# Mutational analysis of a nanobody against a Cohaesibacter helix-turn-helix protein

The target was a helix-turn-helix protein from Cohaesibacter, possibly one domain of a longer chain. Its binding site was a largely acidic surface spanning several helices and their connecting loops.

Target sequence: MTKRFGKSAGERQKWYLREWRKYRGLTQEQLAEAIESTKQTVSRMESGYSPYNQPFLEACADALDVKAYELLLGAPSSNATVEELCSSLRAQPTAKLEKIKSFLELLDD

Starting nanobody (VHH) sequence: QVQLQESGGGLVQAGGSLRLSCAASGNISIYYAMGWYRQAPGKEREFVASIGSRGTTRYADSVKGRFTISRDNAKNTVYLQMNSLKPEDTAVYYCAVGNPALLRKVSAVDYWGQGTQVTVSS

Computed backbone of the complex, before any changes:
């Protein structure tokens, strides 16, 4: 009995190449050229019709000037201030985060 | 409007080193890459190196291992450390700014500097 690995197209976990490409202001053709591929390959990889591999993932991350894990983690934030705040908050101790959280609740009024 | 000012060019003996700087003034997008092109007499302008705001670097094969690009985002300044210089590296070096995925195409560069001369004598 032959062992099978990998998921079919309908079972593959979503990734965020399309969202990151659009965030960088690129067409599929422009990204394809940057990674020495084709528009068709980019389209199939973005939709999950074809599974990506490590070389494709790394080429896309380099072309988009992001870390490879970011393409898997989630869509880009459209608000640069949000990105800056999130980065800053990850380094803060819990007590300071609780103060910040309380301050934000006051601003909602 | 972005303005780019290169500095650090000059005359150096083969095997020597130079460090180029390019300071950007004006509103530069935090998502743009900065880099360097060069043009030798009688030749087309060619890509040398680029660095994205998140640190992704690219190098032309002819300079890989000898040149190092770096960036200070707070100062909007890109640097090119050029080691083990050869007479073939003689050119006017131009600072270039644009989309990180597109900066390797000369036609896709959004902003150019004035250029700084680098001359490597044998």
């Amino acid at each position: 009995m032959t062992k099978r690995f990998g998921k079919s197209a309908g079972e593959r976990q979503k990734w965020y190449l399309r969202e990151w490409r659009k965030y960088r202001g690129l067409t599929q053709e422009q990204l394809a050229e940057a990674i020495e591929s084709t528009k068709q390959t980019v389209s199939r990889m973005e939709s999950g019709y074809s599974p990506y591999n490590q070389p494709f993932l790394e080429a896309c991350a380099d072309a988009l000037d992001v870390k490879a894990y970011e393409l898997l983690l989630g869509a880009p934030s459209s608000n640069a201030t949000v990105e800056e705040l999130c980065s800053s908050l990850r380094a803060q101790p819990t007590a300071k985060l609780e103060k910040i959280k309380s301050f934000l609740e006051l601003l909602d009024d | 409007q972005v303005q780019l000012q290169e500095s650090g060019g000059g005359l150096v003996q083969a095997g020597g080193s130079l460090r180029l700087s390019c300071a950007a003034s004006g509103n530069i997008s935090i998502y743009y890459a900065m880099g360097w092109y060069r043009q030798a007499p009688g030749k087309e302008r060619e890509f040398v190196a680029s660095i994205g705001s998140r640190g992704t670097t690219r190098y032309a094969d002819s300079v890989k291992g000898r040149f190092t690009i770096s960036r200070d985002n707070a100062k909007n300044t890109v640097y090119l450390q050029m080691n083990s210089l050869k007479p073939e590296d003689t050119a006017v070096y131009y600072c270039a700014v644009g989309n990180p995925a597109l900066l390797r195409k000369v036609s896709a560069v959004d902003y150019w500097g004035q250029g700084t001369q680098v001359t490597v004598s044998s």

Both chains are numbered sequentially, without an antibody numbering scheme. All structures and binding outcomes were computed, and experiments would be needed to confirm them.

In the starting model, the binder's CDR1 lay against target Tyr23 and Arg24. CDR2 surrounded target Asp65 and reached Glu70 and Glu83, while CDR3 extended across target Leu26, Gln30 and Glu33. Each step mutated the working design, the best found up to that point, and was compared with it.

## S53P/R54Y/G55L/L102E

S53P/R54Y/G55L/L102E underperformed the starting design in silico by a wide margin. No reliable complex was modelled. In CDR2, Ser53 and Arg54 had made backbone hydrogen bonds to target Asp65, and Arg54 had formed salt bridges with target Glu70 and Glu83. Proline lacks a backbone NH and tyrosine is uncharged, so either could have disrupted this network, as could bulk at Gly55 or a charge replacing CDR3 Leu102.

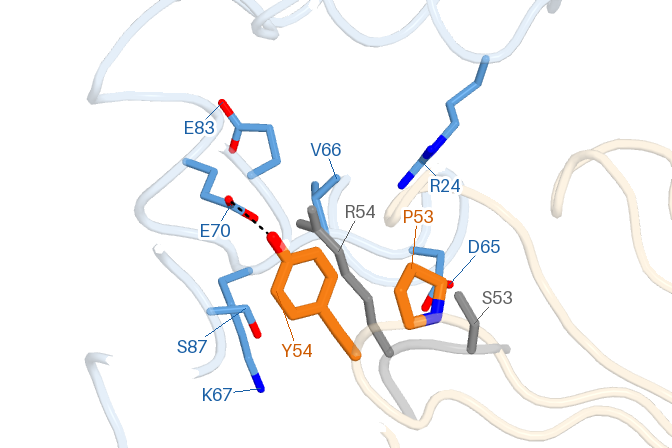
R54Y and S53P with target Arg24, Asp65, Glu70 and Glu83, showing old side chains in gray, new ones in orange and target residues in blue. In every panel, a dashed line is a polar contact in that particular model; the description keeps to bonds found in a majority of the models.

## R54Y/P100I

Predicted affinity decreased sharply with R54Y/P100I, and the binder's position became uncertain. Losing the charge that paired with target Glu70 and Glu83 was a plausible cause, although CDR3 Pro100, which had rested on target Asp65, changed too.

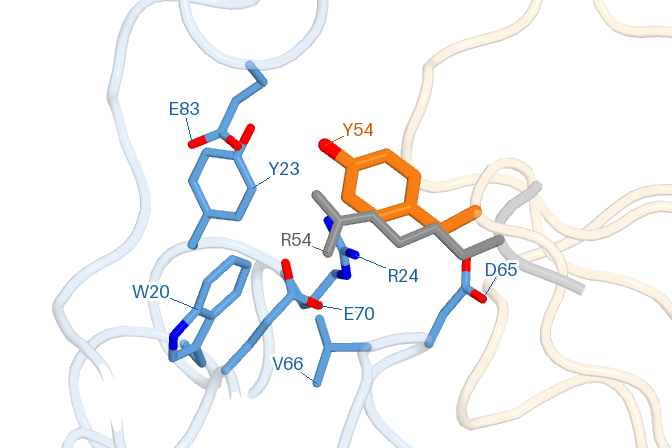
R54Y with target Arg24, Asp65, Glu70 and Glu83.

## Y31N/S53Y

Y31N/S53Y outperformed the starting sequence in silico and became the working design. CDR1 Tyr31 had packed against target Tyr23 and Arg24 and hydrogen-bonded to Tyr23. Asn31 still touched Tyr23 but hydrogen-bonded to Arg24 instead. Tyr53 kept the backbone bond to target Asp65, and its longer side chain added a hydrogen bond to target Glu84. Either change may have contributed.

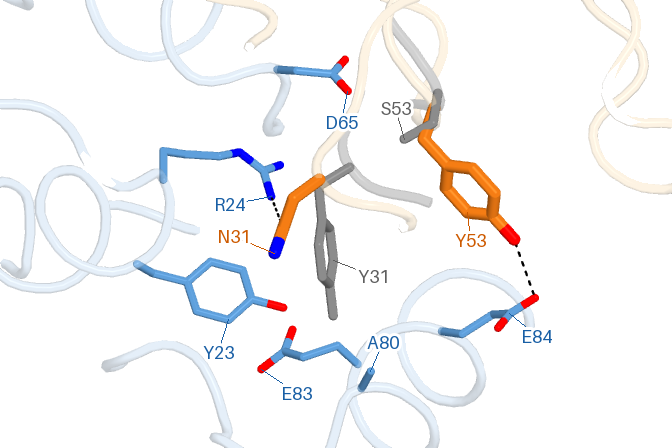
Y31N and S53Y with target Tyr23, Arg24, Asp65 and Glu84.

## G55Q/L102I

With G55Q/L102I, predicted affinity decreased. Binder Leu102 had lain against target Leu26 and Gln30, whereas isoleucine, which branches closer to the backbone, only grazed them. Gln55, like the glycine before it, made little contact with target Asp65, so it offered no evident compensation.

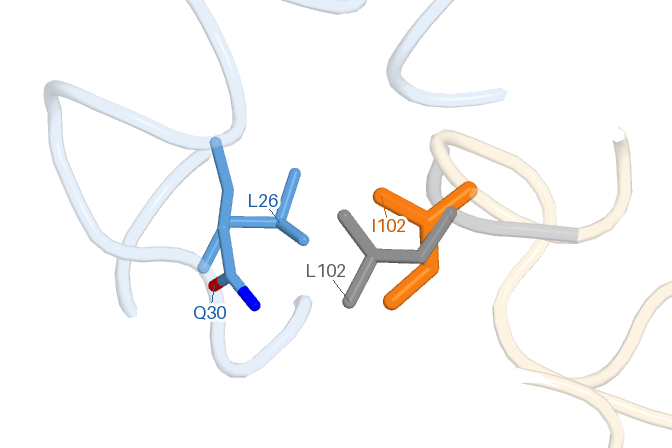
L102I with target Leu26 and Gln30.

## N31G/G52P

N31G/G52P greatly underperformed in silico and yielded no dependable binding geometry. Gly31 had no side chain to maintain the contacts with target Tyr23 and Arg24. Binder Gly52 had scarcely contacted target Asp65, but a rigid proline there may have distorted CDR2.

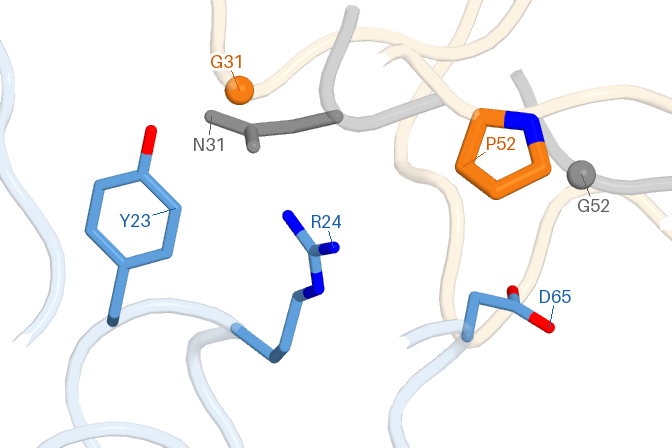
N31G and G52P with target Tyr23, Arg24 and Asp65.

## G52P/Y53P/G55D/T56Y

A large decrease in predicted affinity followed G52P/Y53P/G55D/T56Y, which could not be placed reliably on the target. Binder Thr56 had packed against target Asp62 and Asp65, bonding to the latter through both backbone and side chain. Replacing it, adding two prolines and introducing a negative charge near Asp65 could each have disturbed CDR2.

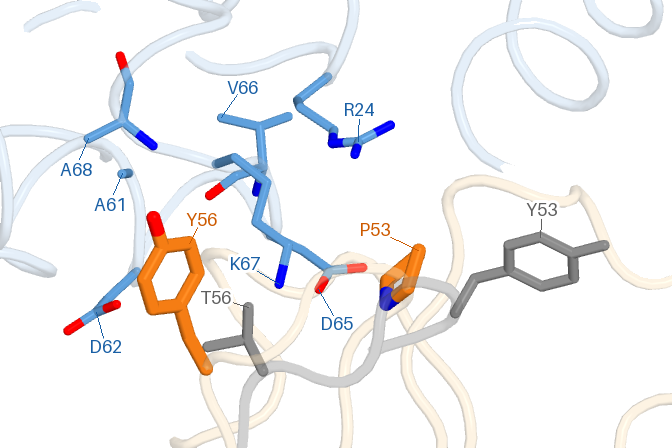
T56Y and Y53P laid onto the earlier design's pose, with target Asp62, Asp65 and Val66.

## R54K/N99I/P100L/L102I

R54K/N99I/P100L/L102I markedly underperformed in silico. Lys54 retained the salt bridge to target Glu70 but lost Glu83 and the contact with Val66, suggesting that arginine's longer, forked side chain spanned this region better. In CDR3, Ile99 exchanged Asn99's hydrogen bond to the target Arg24 backbone for packing against Leu26. Leu100 stayed on target Asp65, while Ile102 kept Gln30 but lost Leu26.

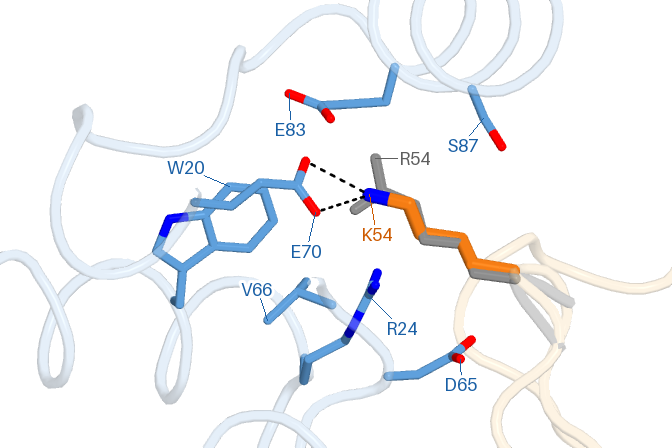
R54K with target Asp65, Val66, Glu70 and Glu83.

## T56I/L102T

Predicted affinity decreased steeply for T56I/L102T. Binder Ile56 still packed against target Asp62 and Asp65, but both hydrogen bonds to Asp65 disappeared, consistent with a role for the threonine hydroxyl. The smaller Thr102 lost target Gln30 and only brushed Leu26, so two regions suffered at once.

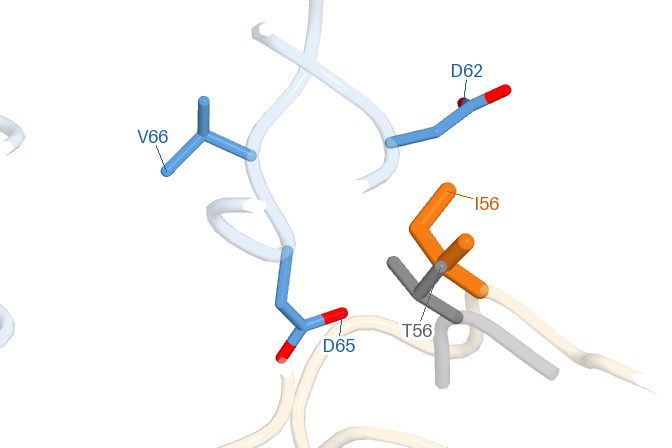
T56I with target Asp62, Asp65 and Val66.

## I30N/N31Y/G55D/K105R

In silico, I30N/N31Y/G55D/K105R underperformed severely. CDR1 lost the contact between Ile30 and target Ala80, and Tyr31 lay against target Arg24 without hydrogen-bonding to it. Asp55 sat near target Asp65, where repulsion was possible. CDR3 Arg105 preserved the salt bridge to target Glu33 but not the accompanying packing. Elsewhere, binder Ala101 lost its backbone bond to target Ala63, and Arg54 lost contact with target Val66.

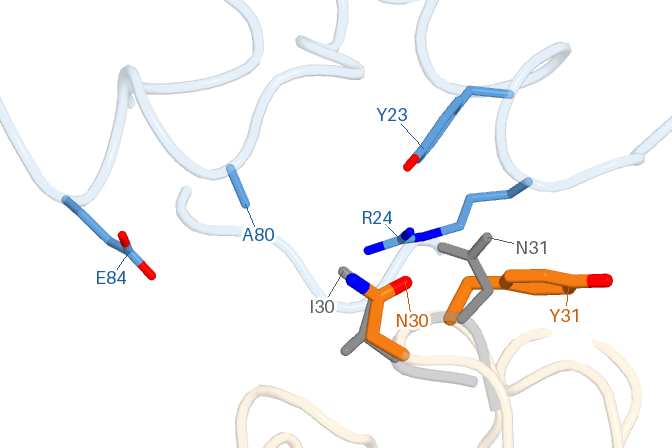
I30N and N31Y with target Tyr23, Arg24 and Ala80.

## I30S/G52Y/R54N/N99M

I30S/G52Y/R54N/N99M caused a major decrease in predicted affinity, leaving no credible docked structure. Binder Asn54 could not form salt bridges with target Glu70 and Glu83, and Met99 lacked the amide suited to bonding with the target Arg24 backbone. Shortening Ile30 and enlarging Gly52 were further possible liabilities.

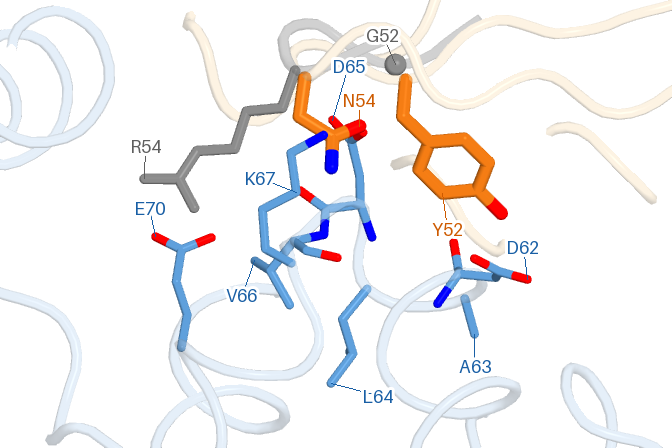
R54N and G52Y laid onto the earlier design's pose, with target Asp62, Asp65 and Glu70.

## N31K/G52N/R58Q/K105Q

The N31K/G52N/R58Q/K105Q variant underperformed heavily in silico, and its binding mode was unresolved. Gln105 removed the charge that had paired with target Glu33, and Asn52 added bulk beside target Asp65. Lys31 replaced a hydrogen-bonding partner of target Arg24, whereas Arg58 had by then been only marginally in contact with target Asp62 and Ala63. The individual effects could not be separated.

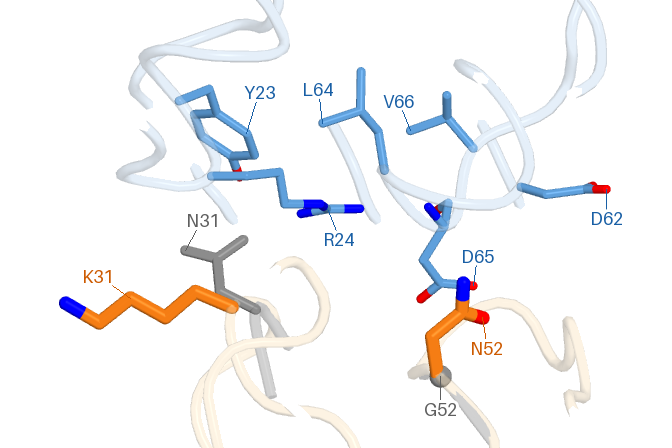
N31K and G52N laid onto the earlier design's pose, with target Tyr23, Arg24 and Asp65.

## A33G/R58N/P100F/A108S

Predicted affinity increased with A33G/R58N/P100F/A108S, and this variant became the working design. Binder Phe100 packed against target Asp65, as proline had, while Gly33, Asn58 and Ser108 made no persistent target contact. Binder Asn31 shifted its packing from target Tyr23 to Arg24, and Ala101 lost its contacts with target Ala63. These contacts did not clearly explain the gain, which may have reflected altered loop shape.

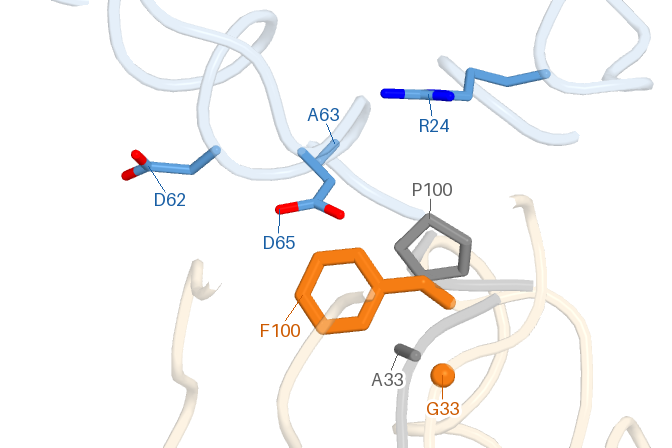
P100F and A33G with target Arg24, Asp62, Ala63 and Asp65.

## G52Y/G55H

G52Y/G55H drastically underperformed the new working design in silico, with no trustworthy complex. Both glycines had made minimal contact with target Asp65, yet this step changed nothing else. At least one therefore probably supplied clearance or a backbone conformation that CDR2 needed.

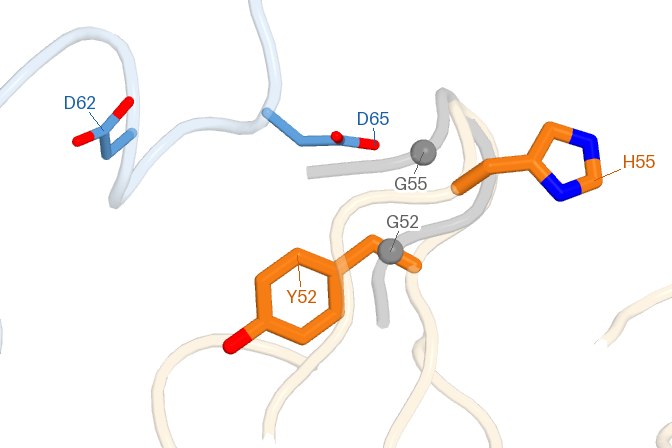
G52Y and G55H with target Asp62 and Asp65.

## N31W/F100Y

For N31W/F100Y, predicted affinity decreased. Binder Trp31 still lay against target Arg24 but lacked Asn31's hydrogen bonds to that residue and to the target Tyr23 backbone. Tyr100 packed against target Asp65 much as phenylalanine had. Tryptophan's bulk, the lost bonds or the added hydroxyl could have been responsible.

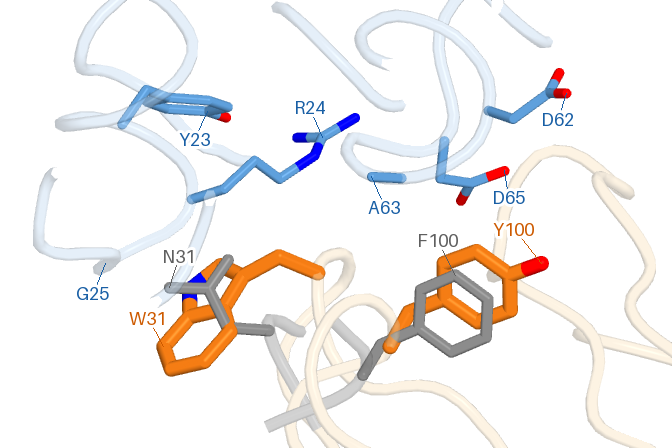
N31W and F100Y with target Tyr23, Arg24 and Asp65.

## Y53N/V106E

Y53N/V106E left predicted affinity essentially unchanged and was not carried forward. Binder Asn53 kept the backbone bond to target Asp65 but lost the bond to Glu84, suggesting that the latter was dispensable. CDR3 position 106 had no lasting target contact with either side chain.

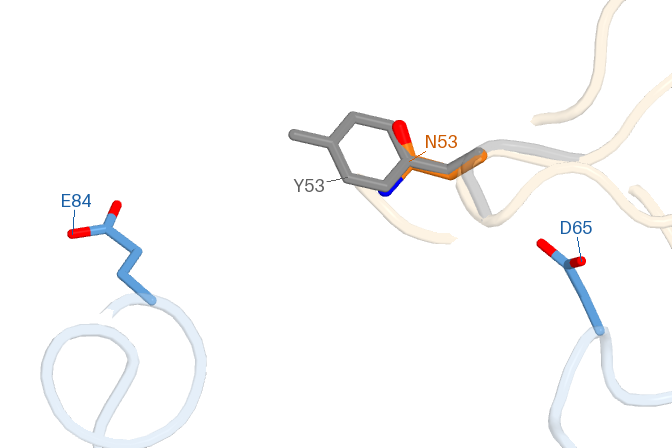
Y53N with target Asp65 and Glu84.

## I30P/N31K

I30P/N31K performed about as well as the working design in silico and did not replace it. Binder Pro30 gave up slight contacts with target Tyr23 and Arg24, and Lys31 packed against Arg24 without either of asparagine's hydrogen bonds. Those bonds thus appeared nonessential, making their loss alone an unlikely explanation for the N31W/F100Y result.

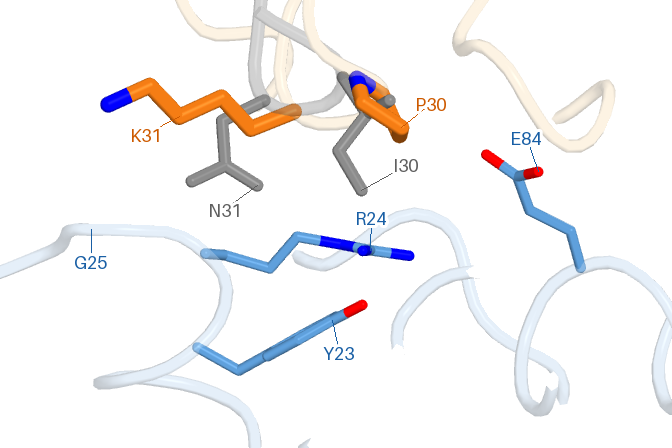
N31K and I30P with target Tyr23, Arg24 and Gly25.

## R54Y/T56R/N99D/F100R

Predicted affinity decreased greatly with R54Y/T56R/N99D/F100R, and no convincing complex emerged. The mutations removed the side chains that had bonded to target Glu70, Glu83, Asp65 and the Arg24 backbone, along with the ring lying on Asp65. Two new arginines evidently did not compensate, suggesting that the placement of positive charge mattered more than its amount.

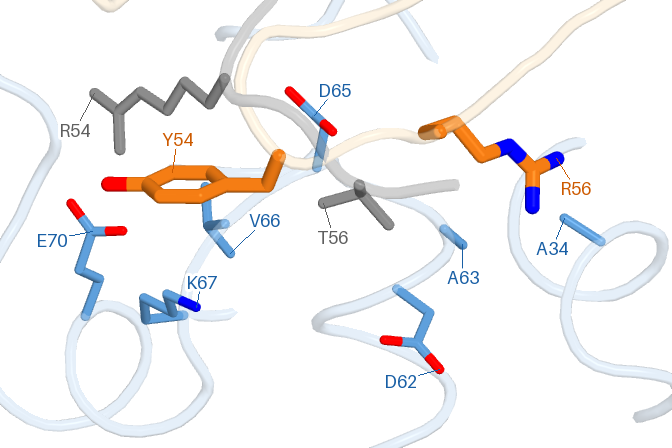
R54Y and T56R with target Asp62, Asp65 and Glu70.

## F100A/A101V

F100A/A101V strongly underperformed in silico and lacked a well-defined binding orientation. Binder Ala100 offered little surface to cover target Asp65, while the branched Val101 may have crowded target Leu26, against which alanine had fitted.

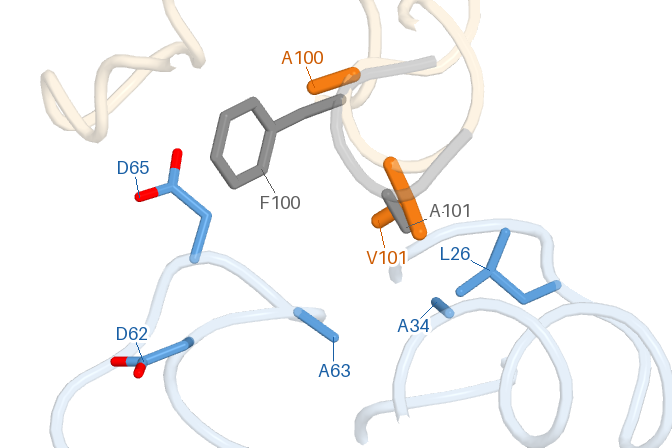
A101V and F100A with target Leu26, Ala63 and Asp65.

## Final design and target preferences

The best design combined Y31N/S53Y with A33G/R58N/P100F/A108S. It far outperformed the starting nanobody in silico, although its interface was modelled with only moderate confidence.

Final sequence: QVQLQESGGGLVQAGGSLRLSCAASGNISINYGMGWYRQAPGKEREFVASIGYRGTTNYADSVKGRFTISRDNAKNTVYLQMNSLKPEDTAVYYCAVGNFALLRKVSSVDYWGQGTQVTVSS

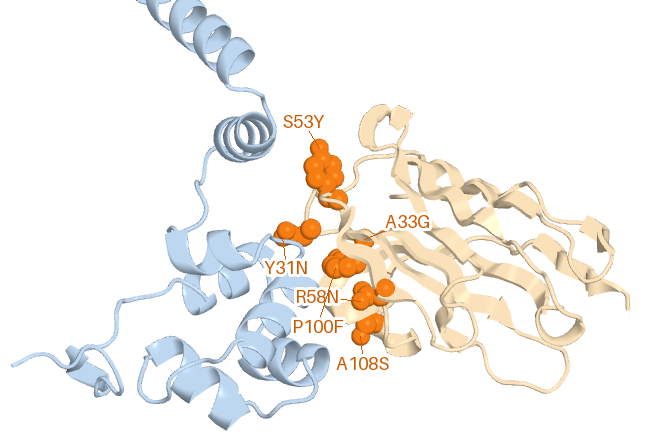
The final complex, with the target in pale blue, the binder in pale orange and side chains that differ from the start as orange spheres.

Because mutations were always combined, the preferences at single positions remain inferences. The predictions favored a CDR2 built around target Asp65, with backbone hydrogen bonds from binder positions 53 and 54, a small hydroxyl-bearing Thr56, and glycines at 52 and 55. They also favored Arg54 bridging target Glu70 and Glu83, despite the like charge of target Arg24 nearby. Every variant that replaced Gly52, Arg54, Gly55 or Thr56 underperformed in silico.

In CDR3, the predictions favored Asn99 bonding to the target Arg24 backbone, Phe100 over target Asp65, a small Ala101 and a full-length Leu102 against target Leu26, and Lys105 paired with target Glu33. Binder positions 30, 31, 53 and 106 appeared more tolerant. The changes to avoid, on these predictions, were prolines in CDR2, side chains in place of its two glycines, loss of the charge or reach of Arg54, and shorter or β-branched replacements for Leu102.